# Reading a nanobody interface, change by change

The starting design is a nanobody (VHH) set against a Post-SET domain-containing protein from Actinomycetota. All structures and outcomes here come from a model's predictions, and none from experiment.

Target sequence: MNAELVRIATTEAIFRNVNERIAESAQRFDADEAEFVCECGDRSCTHRLETPLDDYERVRAKPTRFLLAPGHEDGAIEKVVEQRGRFQVVEKFERTVVATVRSLNPRKPKPA

Starting binder: EVQLVESGGGLVQAGGSLRLSCVASGIKLNKILLAWYRQPPGNERDWVATIYEDLLEYADSVKGRFTVSRDNAKNTLYLQMNSLEPEDTATYYCWDKFHNIWGQGTLVTVSS

Modelled complex:
Amino acid sequence: MNAELVRIATTEAIFRNVNERIAESAQRFDADEAEFVCECGDRSCTHRLETPLDDYERVRAKPTRFLLAPGHEDGAIEKVVEQRGRFQVVEKFERTVVATVRSLNPRKPKPA
Amino acid sequence: EVQLVESGGGLVQAGGSLRLSCVASGIKLNKILLAWYRQPPGNERDWVATIYEDLLEYADSVKGRFTVSRDNAKNTLYLQMNSLEPEDTATYYCWDKFHNIWGQGTLVTVSS
């Protein structure tokens, strides 16, 4: 197991958890959008991403998809699957990263 | 106006302990994304730990020796440092990632 990849994926999962709490608050106040944090693996990233809640929920529906600032993807572990000007959606493909972010998913997995 | 002020640094012998404080004004610490960083003499700032609500992550070099905690009544973030080593010598900073605000730092010197 690659400890560096696990560390990167764990960092991204933490920011996913931060965004879940941001979304929960925005939903309680019936907002249409919120300012999310970039879910890249760079701990020093300060990008905030104004994203419609419907788009955010679509990202969260798959445990391997993450919300990033444009250009913040790491091509060794993920592919860009959607670009929307001020934010993008990536999908993890690297085996260790996929396993890590699935295990840390804040939402219940759906039965097959 | 947001300010972060670190304190508690000083000279300590290897194996010793110190507790650093980061007092915030102008914001509540319980809902912001915070980090401890350190800058060894003549080097770049290195990440030490991150805290958001109940989410904690530590750098490998400090795991098991350093503990982050928060006192919401005092609006203060703490870094408890145990089993200090000479390599822990640095100026320690707290950082508010949401607003990109740094404190002025507190110097820790660990003598061998």

Numbering is sequential along each chain and follows no antibody scheme.

The binder's CDR2 loop lies along a target helix. Its Y52 rests on target V18 and R21, L55 on target N17 and V18, and E57 on target I14, while E53 and D54 form salt bridges with target R21. In CDR1, L33 touches target F15.

In CDR3, K97 also leans on target F15 and hydrogen-bonds to a target loop's backbone at R43 and C45. Binder W47, W95 and N100 surround that loop, and binder F98 reaches target strand residues V37 and R48.

Each design changes the binder in the running best, initially this one.

## CDR2 on the helix, CDR3 on the strands

Problem: What follows from E57→H in CDR2 with F98→Y in CDR3?

Solution: The design is expected to be a much weaker binder, and the model cannot place it reliably. Histidine replaces an acid beside target I14, while tyrosine brings a hydroxyl toward target V37 and R48. Burying a polar group without a partner is costly, but either change could be responsible.

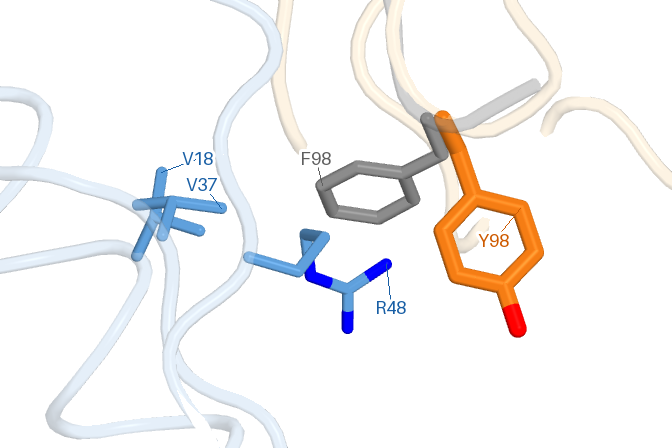
F98→Y overlaid on the earlier pose near target V18, V37 and R48, with the old side chain gray, the new orange and the target blue. Here and below, any dashes link polar atoms that lie close in one sampled model; some don't hold up in repeat predictions, and the text doesn't count them.

Problem: How does L55→W in CDR2 fare?

Solution: It is predicted to be very harmful. Leucine fits against target N17 and V18, whereas the tryptophan design finds no settled position. The double ring is probably too bulky for this spot on the helix.

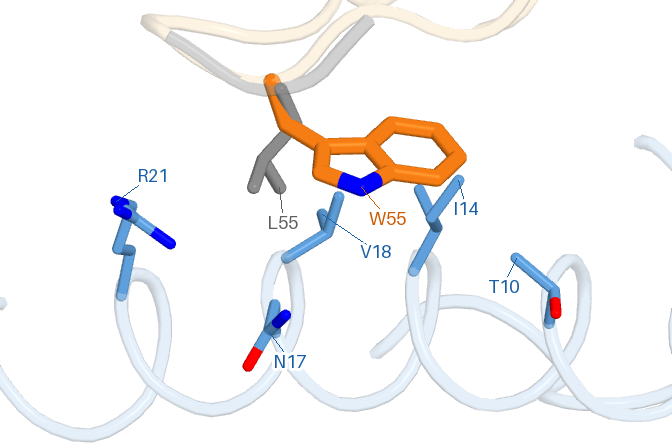
L55→W overlaid on the earlier pose near target I14, N17, V18 and R21.

Problem: What about E57→M together with F98→V?

Solution: Binding is far less likely, by the model, and no dependable complex emerges. Methionine removes the charge beside target I14, and valine may be too short to reach target V37 and R48 as phenylalanine does. Their effects cannot be separated.

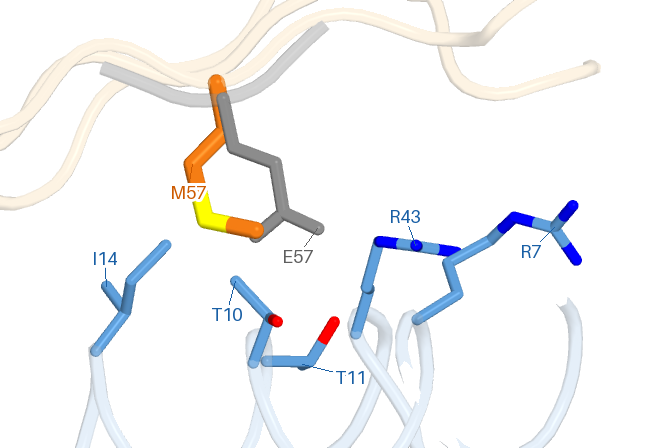
E57→M overlaid on the earlier pose near target T10, T11, I14 and R43.

Problem: Where does L56→I in CDR2 lead?

Solution: The change is predicted to be helpful and joins the running best. Neither side chain touches the target consistently, so contacts do not explain the gain. Isoleucine branches close to the backbone and might influence the loop's shape.

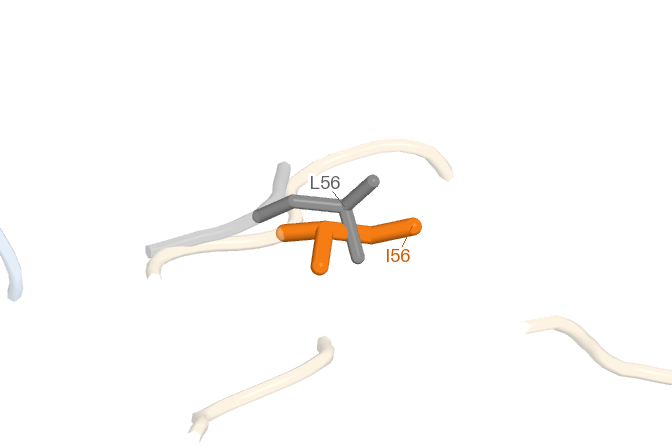
L56→I, with the old binder overlaid on the new pose and no target residue near enough to draw.

Problem: What do Y52→N and D54→E do within CDR2?

Solution: They are expected to give a much weaker binder, whose placement is uncertain. In the running best, binder Y52 covers target V18, R21 and I22, a surface asparagine probably cannot span. Glutamate keeps the charge of binder D54, but its extra length could misalign the salt bridge to target R21.

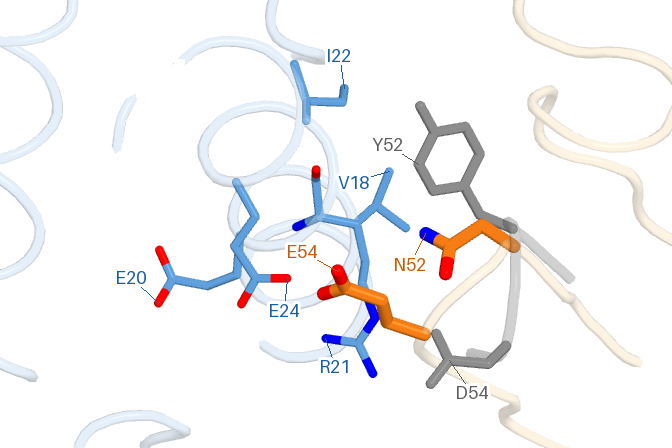
Y52→N and D54→E overlaid on the earlier pose near target V18, R21 and I22.

## Around CDR3 and the target loop

Problem: How does the design respond to K97→V and N100→T?

Solution: The pair is predicted to be very harmful, leaving no reliable pose. Lysine offers a long hydrocarbon stem to target F15 and hydrogen bonds to the backbone of target R43 and C45. Valine has neither that reach nor a polar tip. Threonine may also disturb the contact with target T46.

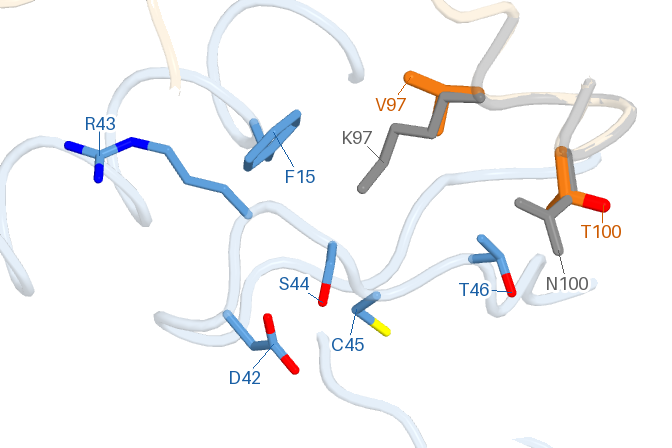
K97→V and N100→T overlaid on the earlier pose near target F15, R43, C45 and T46.

Problem: Suppose the changes are K97→H and F98→M?

Solution: This design is much less likely to bind, by the model. Histidine touches target F15 and T46 and keeps the backbone bond to target C45, but loses the one to target R43. Phenylalanine rests against target I22, V37 and R48, whereas methionine only grazes target V18, I22 and R48. Either loss could matter.

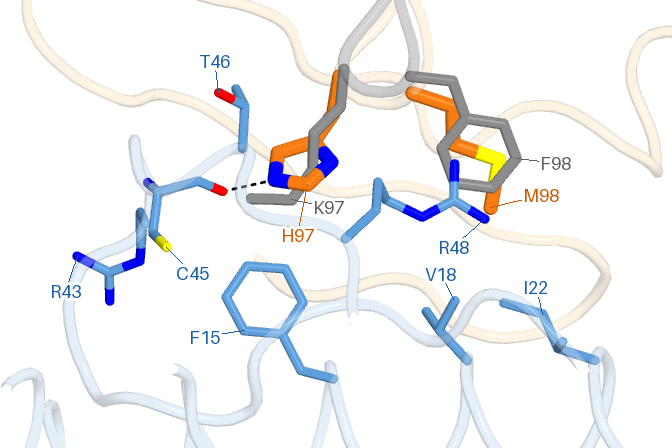
K97→H and F98→M with target F15, I22, R43, C45 and R48.

Problem: What comes of pairing K97→V with N100→Q?

Solution: A far weaker binder is expected, with no clear docking position. Valine's side chain cannot supply lysine's hydrogen bonds to the target loop, and glutamine lengthens the amide that sits on target T46. Both valine designs fare badly, which casts suspicion on that change without isolating it.

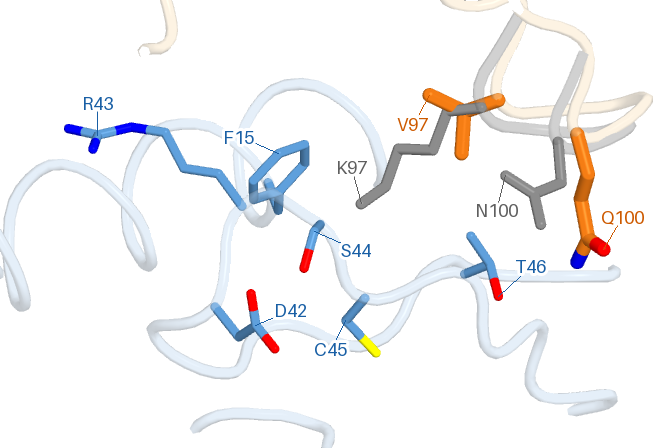
K97→V and N100→Q overlaid on the earlier pose near target F15, R43, C45 and T46.

Problem: How do Y52→E and N100→T work out together?

Solution: They are predicted to be very harmful, and the pose is unresolved. Glutamate could in principle pair with target R21, but it replaces a ring with a charge beside the nonpolar target V18 and I22. The threonine near target T46 may contribute too.

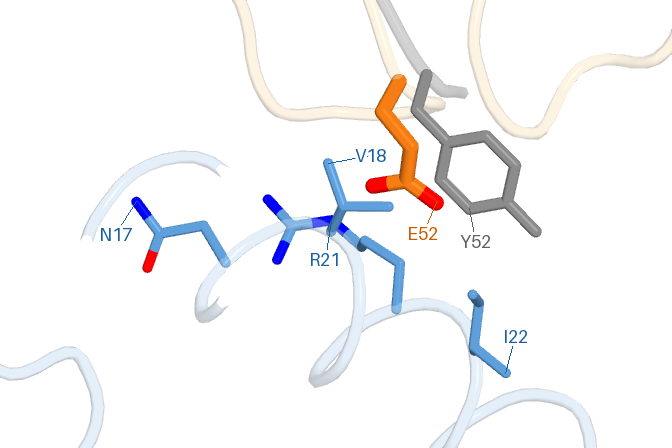
Y52→E overlaid on the earlier pose near target N17, V18, R21 and I22.

## The helix face around target V18

Problem: What is the effect of L55→I with F98→M?

Solution: The design is expected to be a stronger binder, and both changes enter the running best. Isoleucine keeps leucine's contacts with target N17, V18 and R21 and adds target I14. Methionine lies against target V37 and R48, giving up target I22. Broader coverage of the helix is a plausible reason, though this comparison cannot assign credit.

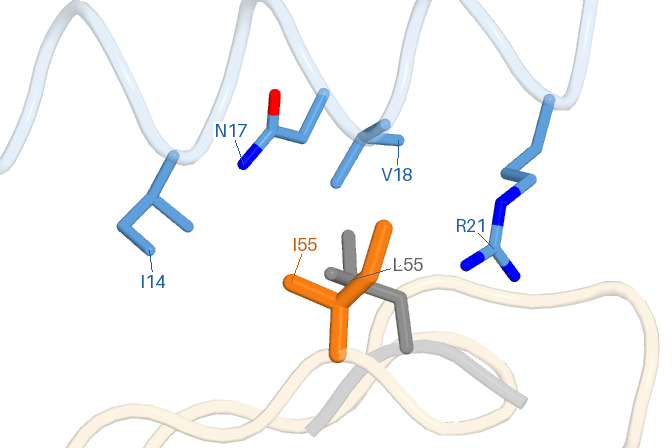
L55→I with target I14, N17, V18 and R21.

Problem: What happens with I55→L alone?

Solution: Binding becomes much less likely, by the model, so isoleucine stays. Leucine touches target N17 and V18 but misses target I14 and R21, and binder E57 loses a salt bridge it now makes with target R43. The side chains are isomers, so shape appears to matter in this setting.

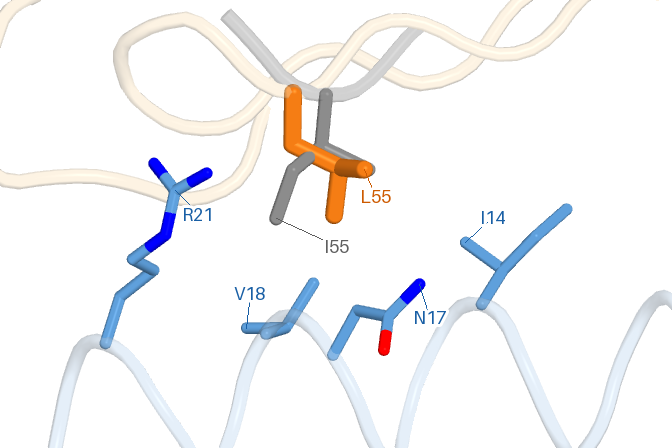
I55→L with target I14, N17, V18 and R21.

Problem: How does Y52→W compare with the running best?

Solution: It is predicted to be very harmful. Tryptophan keeps target V18 and R21, reaches target I14 and hydrogen-bonds to target N17, while binder M98 gains a backbone hydrogen bond with target R48. Yet binder D54 loses its salt bridge to target R21, and binder I55 leaves target N17 and V18. The larger ring seems to gain contacts at its neighbors' expense.

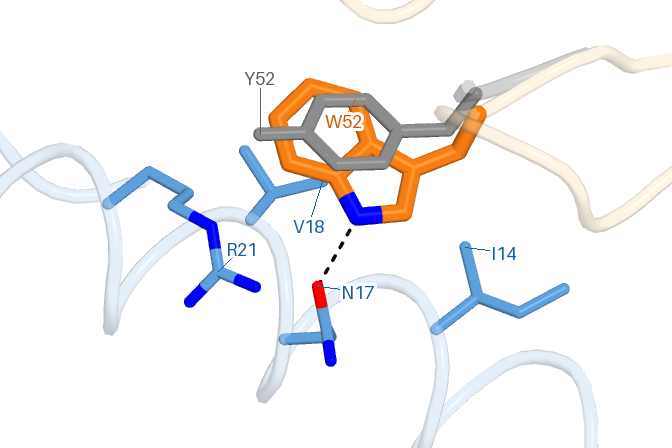
Y52→W with target I14, N17, V18 and R21, the old binder overlaid on the new pose.

Problem: What does L33→P do in CDR1?

Solution: The result is expected to be a much weaker binder, without a trustworthy pose. The leucine that touches target F15 is gone. Proline also restricts the backbone and lacks an amide hydrogen, so it may distort the local fold.

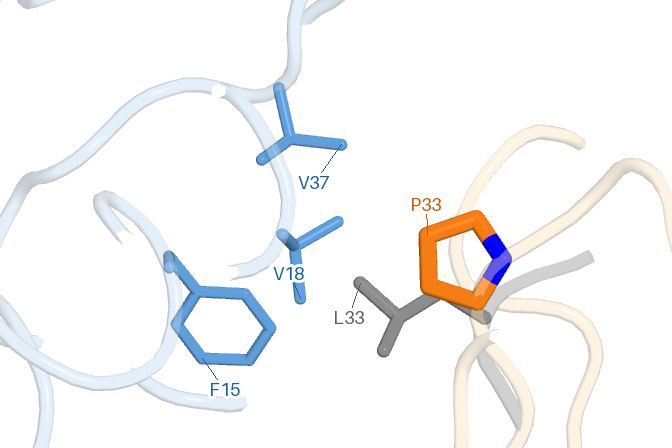
L33→P with target F15, V18 and V37.

Problem: And L33→V combined with Y52→F?

Solution: These are predicted to be harmless but bring no clear gain, so neither is kept. Binder position 33 trades target F15 for V18, and phenylalanine preserves tyrosine's contacts with target V18 and R21. The hydroxyl appears dispensable, at least in this pairing.

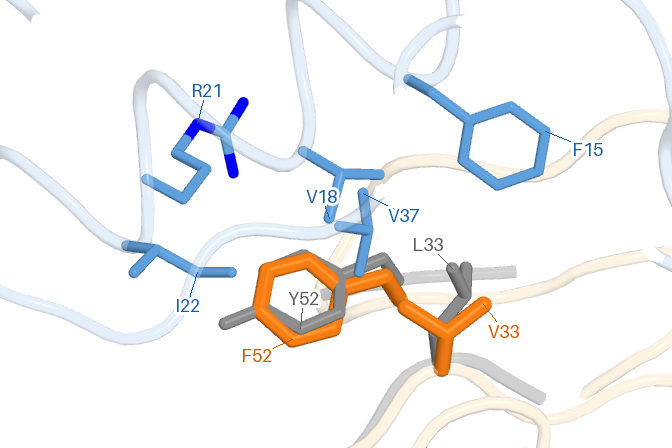
L33→V and Y52→F with target F15, V18, R21, I22 and V37.

## CDR2 from target I14 to R21

Problem: What results from I55→L with E57→Y?

Solution: The design is more likely to bind, by the model, and becomes the running best. Tyrosine stays on target I14 and exchanges the salt bridge with target R43 for a hydrogen bond to target N17. Leucine gives up target I14, and binder M98 leaves target V37. Since I55→L alone is predicted to be very harmful, tyrosine earns the credit, probably by serving nonpolar and polar neighbors at once.

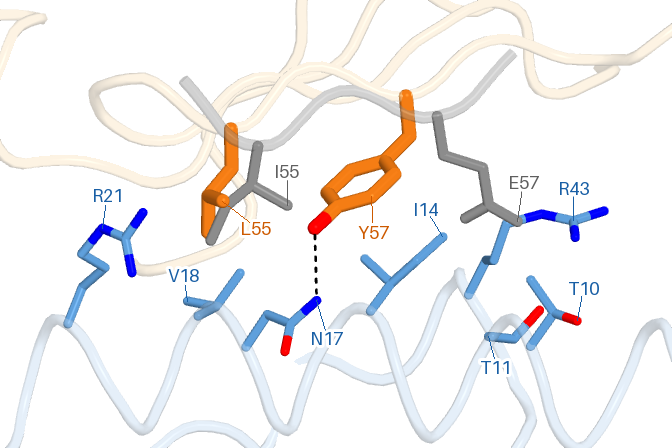
I55→L and E57→Y with target I14, N17, V18, R21 and R43.

Problem: Where do L55→S and Y57→F take the design?

Solution: A far weaker binder is expected, and its placement is unclear. Small, polar serine is unlikely to cover target N17, V18 and R21 as leucine does. Phenylalanine lacks the hydroxyl that bonds to target N17. Either could explain the drop.

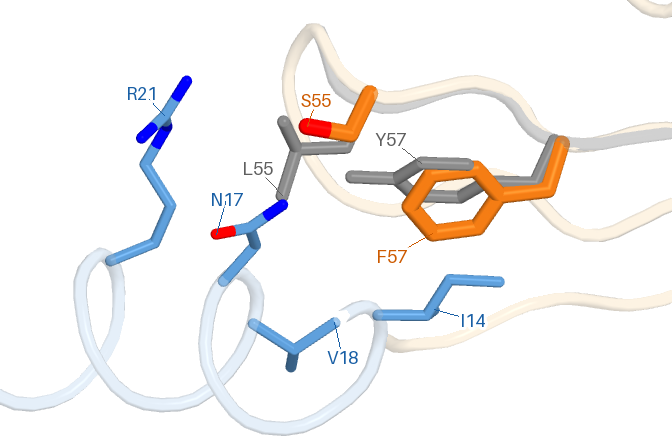
L55→S and Y57→F overlaid on the earlier pose near target I14, N17, V18 and R21.

Problem: What does the charge reversal E53→K bring?

Solution: Binding is about as likely as before, by the model, and the running best keeps glutamate. The salt bridge disappears, and lysine merely brushes target R21 and S25. Binder D54 now also nestles against target R21, which may compensate.

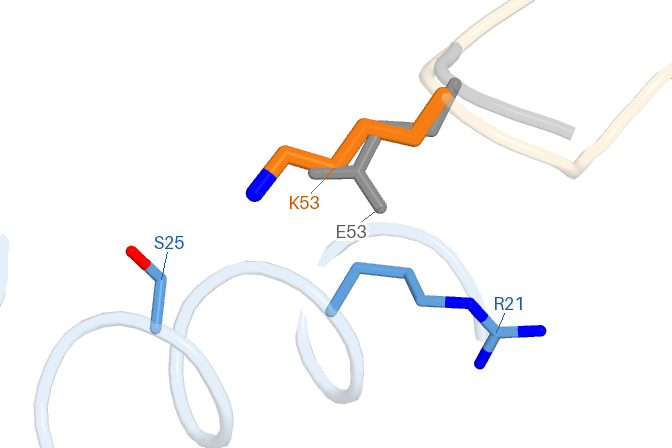
E53→K with target R21 and S25.

Problem: How do D54→T and Y57→M fare?

Solution: Together they are predicted to be very harmful, with no convincing complex. Threonine cannot form aspartate's salt bridge to target R21. Methionine lacks both the ring that rests on target I14 and the hydroxyl that meets target N17. The share of each is unknown.

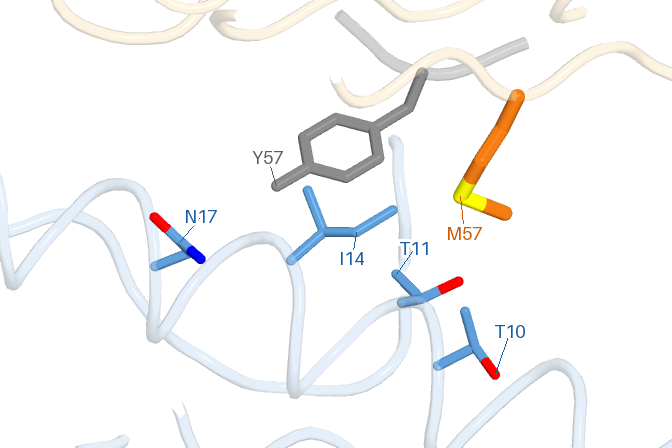
Y57→M with target T10, T11, I14 and N17.

## The whole interface

The best design overall carries L56→I, E57→Y and F98→M, with leucine back at position 55. The model places it confidently, and it is expected to be a much stronger binder than the start.

Final binder: EVQLVESGGGLVQAGGSLRLSCVASGIKLNKILLAWYRQPPGNERDWVATIYEDLIYYADSVKGRFTVSRDNAKNTLYLQMNSLEPEDTATYYCWDKMHNIWGQGTLVTVSS

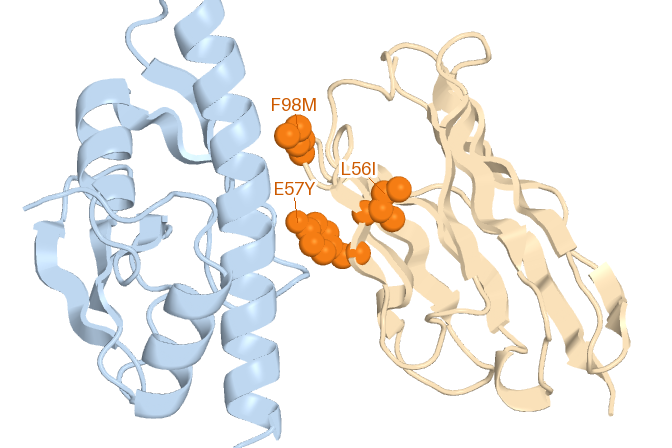
The whole final complex, with the target pale blue, the binder pale orange and the side chains from L56→I, E57→Y and F98→M as orange spheres.

What does this target want? Along its helix, the predictions favor a single aromatic ring at binder position 52, a branched nonpolar side chain at 55, and tyrosine at 57 to meet target I14 and N17. Isoleucine is preferred at 55 alongside binder E57, while leucine serves alongside Y57. Isoleucine is also favored at 56, without steady contact. Aspartate at 54 appears worth keeping for target R21, though it is never changed alone, whereas 53 tolerates charge reversal.

Elsewhere, the predictions favor leucine or possibly valine at binder position 33, and lysine at 97 for the target loop's backbone. Methionine or phenylalanine at 98 covers target R48. Binder W47, W95 and N100 complete the loop contacts, with their separate contributions untested.

The predictions argue against tryptophan at binder positions 52 or 55 and proline at 33. Less certainly, because the changes come in pairs, they also disfavor nonaromatic polar residues at 52, serine at 55 and valine at 97 or 98.